Designing a minibinder against hisactophilin-1

A histidine in the middle of a His-His-Leu-His loop marks this site on hisactophilin-1, a protein from Dictyostelium discoideum. Histidine rings can donate or accept hydrogen bonds and offer flat faces for packing, so the loop can meet both polar and aromatic partners. All structures and binding outcomes here are computer predictions, not measurements.

Target sequence: GNRAFKSHHGHFLSAEGEAVKTHHGHHDHHTHFHVENHGGKVALKTHCGKYLSIGDHKQVYLSHHLHGDHSLFHLEHHGGKVSIKGHHHHYISADHHGHVSTKEHHDHDTTFEEIII

Starting binder, 82 residues: SALRAREAQKVLDRLEAFARRQGVALDPAKERRGFLEDMKHFPGSSDASYRKHLEQFRKSVERSVREERRRQRRRRSGGRSQ

The loop spans target H64 to G68. The binder meets it with E31 and D38 on helix 2, F42 in the following loop, and H53, Q56, F57 and S60 on helix 3. On the flanks, binder H41 lies against target Y61, and binder R63 pairs with target E36. Each variant carries binder mutations and is compared with the parent sequence, the best design so far.

1. Mutating D to S at position 38, S to K at position 60 and R to L at position 63 is predicted to weaken binding greatly. In the parent, D38 hydrogen-bonds to target S63, H64 and H65, S60 bonds to the backbone of target L66, and R63 forms a salt bridge. The variant has no reliable bound structure, so the cost cannot be traced to one contact.

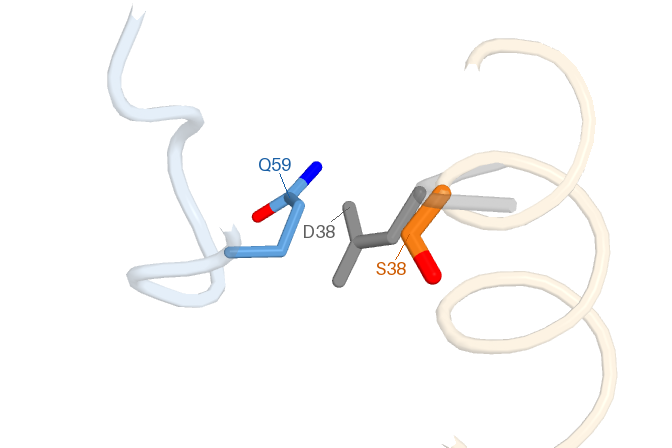
D to S at position 38 with target Q59, showing the old side chain in gray, the new in orange and the target in blue. The close-ups each come from a single predicted structure, whose polar contacts are dashed; some don't hold up in repeat predictions, and the text doesn't count them.

2. D to L at position 38, F to Y at position 42 and S to Y at position 60 are together predicted to be very damaging. Parent F42 nestles among target G55, D56, Y61, H67 and H70. The new contacts are uncertain, but leucine cannot reproduce aspartate's side-chain hydrogen bonds, which may contribute.

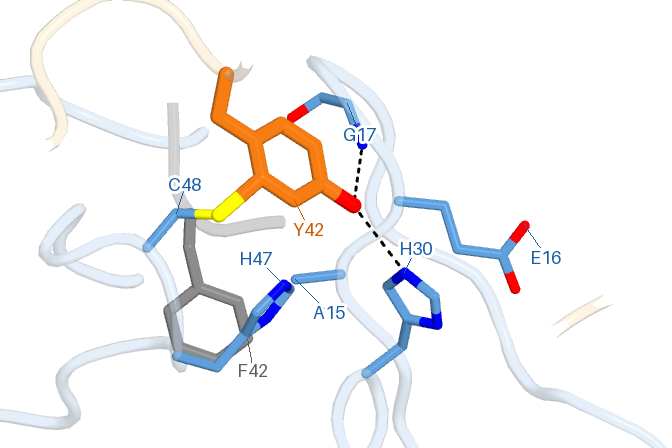
F to Y at position 42, with target E16, H30 and H47.

3. Changing E to K at position 16, S to K at position 49 and Q to S at position 56 is predicted to strengthen binding. Position 49 on helix 3, previously without a steady partner, gains a salt bridge to target D56, a plausible source of the benefit. S56 still touches target H67 but leaves G68, while position 16 on helix 1 makes no lasting contact in either form. This becomes the parent sequence.

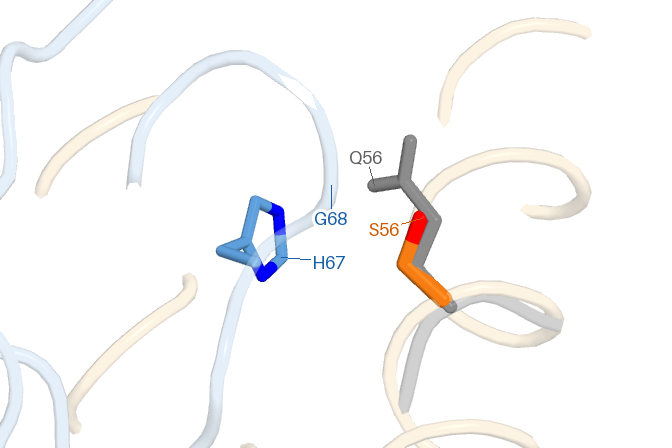
Q to S at position 56, with target H67 and G68.

4. With E to L at position 37, H to Y at position 41 and V to S at position 61, predicted binding is much weaker. Parent E37 rests on target H64, H41 engages target Q59 and Y61, and V61 grazes target H65. The variant cannot be placed with confidence, leaving the cause open.

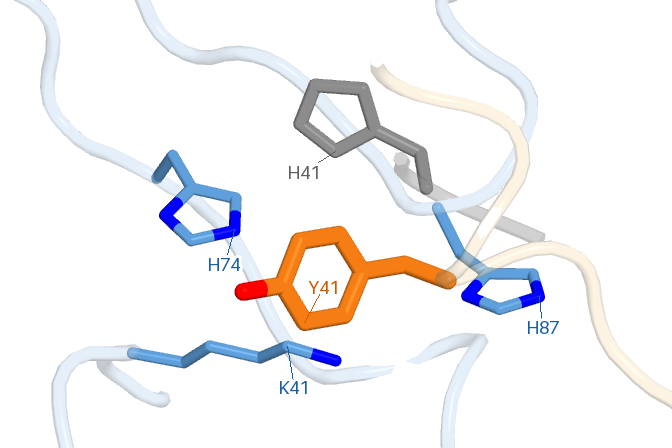
H to Y at position 41, with target K41, H74 and H87.

5. The combination of E to N at position 31, M to N at position 39 and K to H at position 49 is predicted to be severely damaging. No dependable complex emerges. The shorter N31 may miss the hydrogen bond to target H65, and a mostly neutral histidine is a poor salt-bridge partner for target D56. M39 only brushes target H67 in the parent.

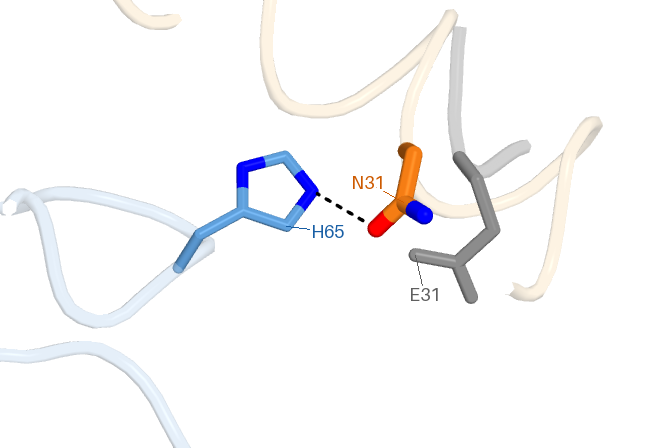
E to N at position 31, with target H65.

6. Mutating G to Y at position 34, D to T at position 38 and S to M at position 60 is predicted to weaken binding sharply. G34 lies close to target H64 and H65, one helical turn from D38. Tyrosine might crowd this spot while threonine removes the carboxylate, though there is no trustworthy structure to check.

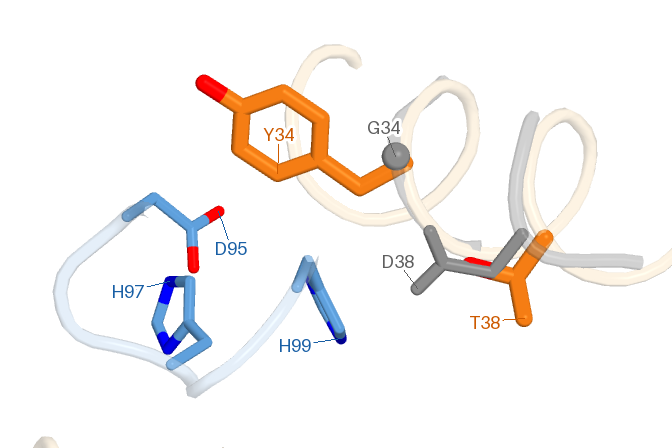
D to T at position 38 and G to Y at position 34, with target D95, H97 and H99.

7. For D to S at position 38, H to W at position 41 and F to V at position 42, the prediction is a large loss of binding. These alter the hydrogen-bond partner of target H64 and H65 and both rings that lie against target Y61. Where the replacements sit is unresolved.

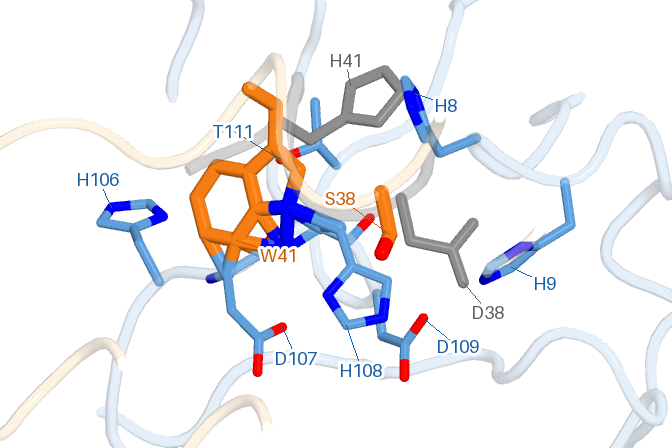
D to S at position 38 and H to W at position 41, with target H8, H9 and H106 to D109.

8. F to L at position 35, K to R at position 49 and S to Y at position 60 are predicted to be highly damaging. Parent F35 only skims target H65, and arginine keeps the charge that pairs with target D56. Suspicion therefore falls on a bulky tyrosine beside target L66, but the bound arrangement is too uncertain to confirm it.

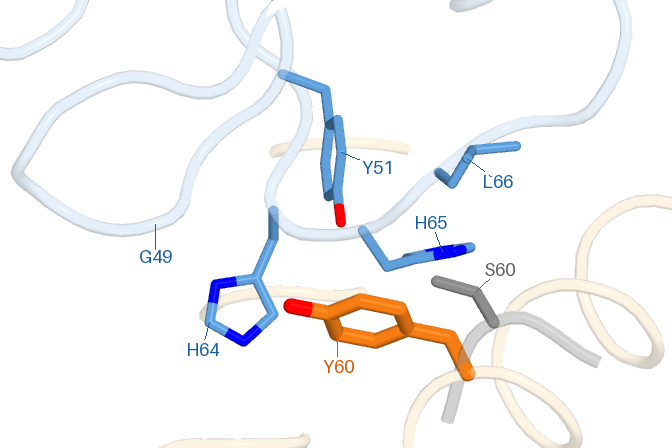
S to Y at position 60, with target Y51, H64, H65 and L66.

9. Changing H to F at position 53, S to L at position 56 and S to L at position 60 is predicted to be tolerated, with binding about unchanged. F53 loses its hold on target H67, and L60 gives up the bond to the backbone of target L66. L56 now leans on target H65, and D38 trades bonds to target S63 and H65 for one to H67, which may compensate. Serine is thus dispensable at position 60 in this setting. The parent sequence stays.

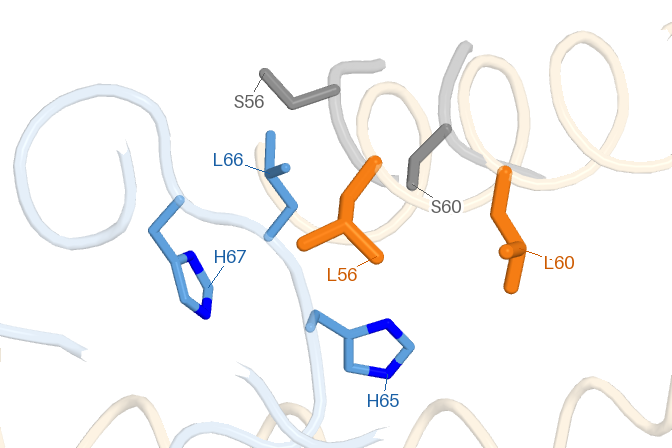
S to L at positions 56 and 60, with target H65, L66 and H67.

10. The combination of F to S at position 42, S to Y at position 56 and R to M at position 63 is predicted to be advantageous. S42 exchanges broad packing for a hydrogen bond to target H67, and Y56 lies across target L66 and G68. M63 forfeits arginine's bonds to target E36 and Y51. The new loop contacts, including ones from D38 and M39 to target H67, apparently outweigh the losses. All three mutations carry forward.

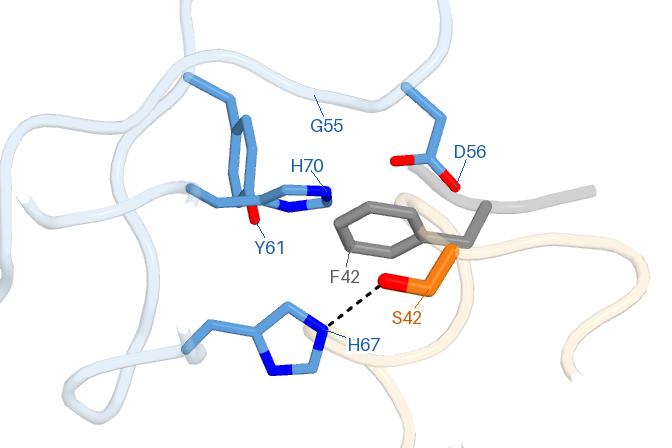
F to S at position 42, with target G55, D56, Y61, H67 and H70.

11. With Y to E at position 56, M to Y at position 63 and S to T at position 64, predicted binding hardly moves. E56 largely lets go of target L66 and G68, and bonds from H41 and K49 to target D56 disappear. Possibly offsetting this, Y63 settles against target E36 and H38, and T64 hydrogen-bonds to target K45. The parent sequence is kept.

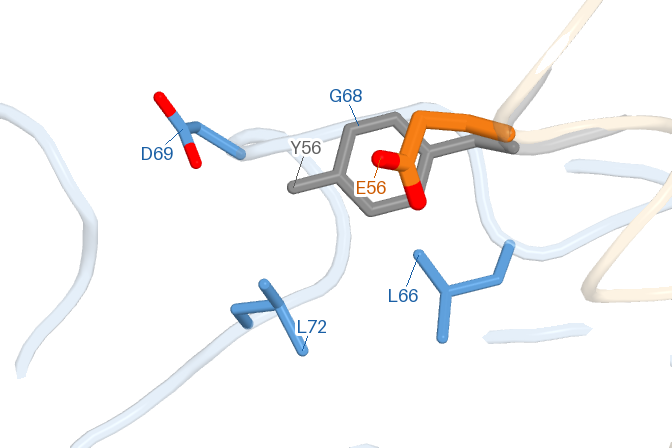
Y to E at position 56, with target L66, G68, D69 and L72.

12. Mutating H to W at position 41, F to P at position 57 and M to Y at position 63 is predicted to weaken binding greatly. W41 touches target Q59 and Y61 but loses the hydrogen bonds to target D56 and Q59. P57 still meets target H65, although proline may distort helix 3. Y63, here against target H38, also appears in the tolerated variant 11, making it a less likely cause.

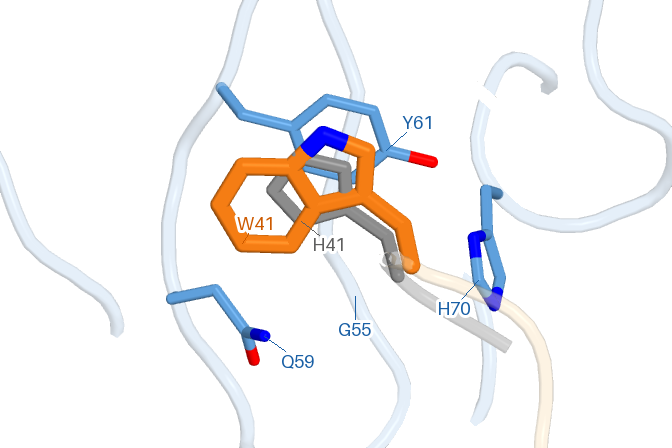
H to W at position 41, with target G55, Q59, Y61 and H70.

13. G to Y at position 34, H to L at position 41 and Y to S at position 56 are predicted to be very damaging. Y34 adds packing with target H64 and H65, and S56 replaces ring packing with bonds to the backbone of target L66 and G68. L41 stays against target Y61 but lacks both of histidine's hydrogen bonds, again suggesting that packing alone is insufficient there.

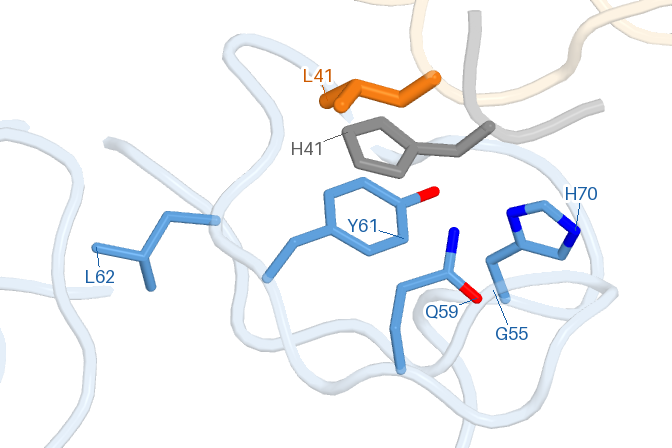
H to L at position 41, with target G55, Q59, Y61, L62 and H70.

14. Changing S to H at position 42, M to R at position 63 and S to T at position 64 is predicted to strengthen binding slightly. H42 replaces serine's single bond with packing against target G55, D56, H67 and H70 and hydrogen bonds to target D56 and Y61. R63 reaches target H38, L66 and Y51, whereas T64 has no steady partner. Loss of the K49 salt bridge may limit the gain. This variant becomes the parent sequence.

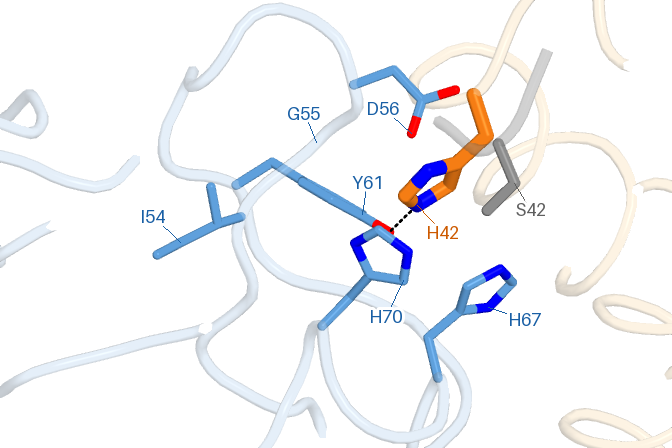
S to H at position 42, with target G55, D56, Y61, H67 and H70.

15. For E to Y at position 31, P to Q at position 43 and R to L at position 63, much weaker binding is predicted. Y31 touches target H65 without glutamate's hydrogen bond, Q43 loosens the loop's contact with target H57, and L63 loses all of arginine's partners. Any of these could contribute.

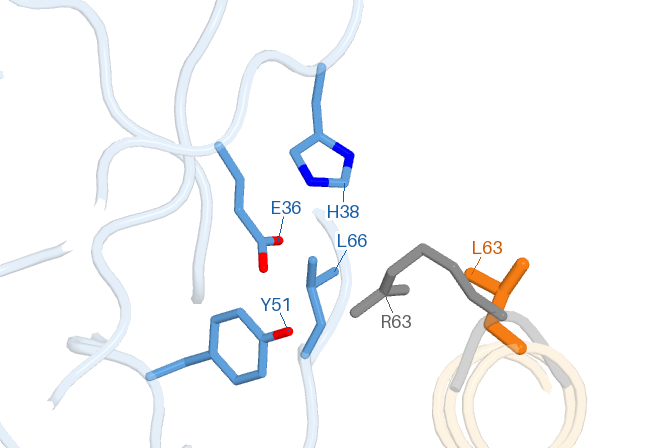
R to L at position 63, with target E36, H38, Y51 and L66.

The best design is variant 14, predicted to bind far better than the start. It carries K16, H42, K49, Y56 and T64, with the original R63 restored.

Final sequence: SALRAREAQKVLDRLKAFARRQGVALDPAKERRGFLEDMKHHPGSSDAKYRKHLEYFRKSVERTVREERRRQRRRRSGGRSQ

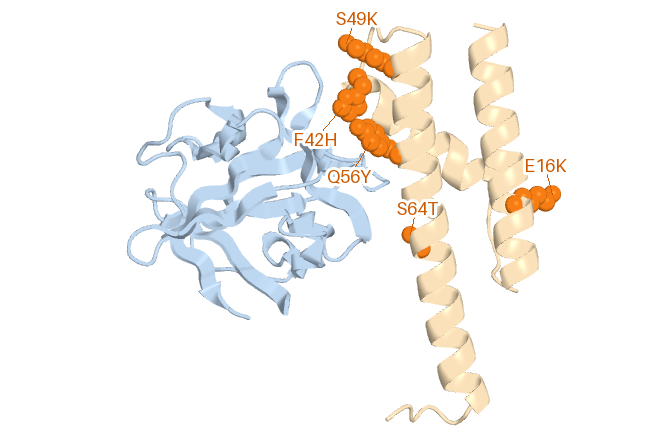
The final complex, with the target in pale blue, the binder in pale orange and side chains that differ from the start as orange spheres.

The predictions favor a binder that offers this histidine-rich site hydrogen bonds as well as packing, although no mutation is tested alone and each preference is an inference. On helix 2, they favor acidic E31 and D38 facing target H65 and its neighbors, and H41 bonding to target D56 and Q59 while lying on Y61. At position 42, the preferred residue is histidine, a compact ring that both packs and bonds, with serine also workable. On helix 3, tyrosine at 56 suits the target loop and arginine at 63 suits target H38 and Y51, though both positions accept alternatives. Lysine at 49 can pair with target D56, but the best design does without that bridge.

The predictions argue most consistently against replacing binder D38 or H41. Other mutations seen only in strongly disfavored variants include replacements of E31, tyrosine at 34 or 60, proline at 57 and leucine at 63.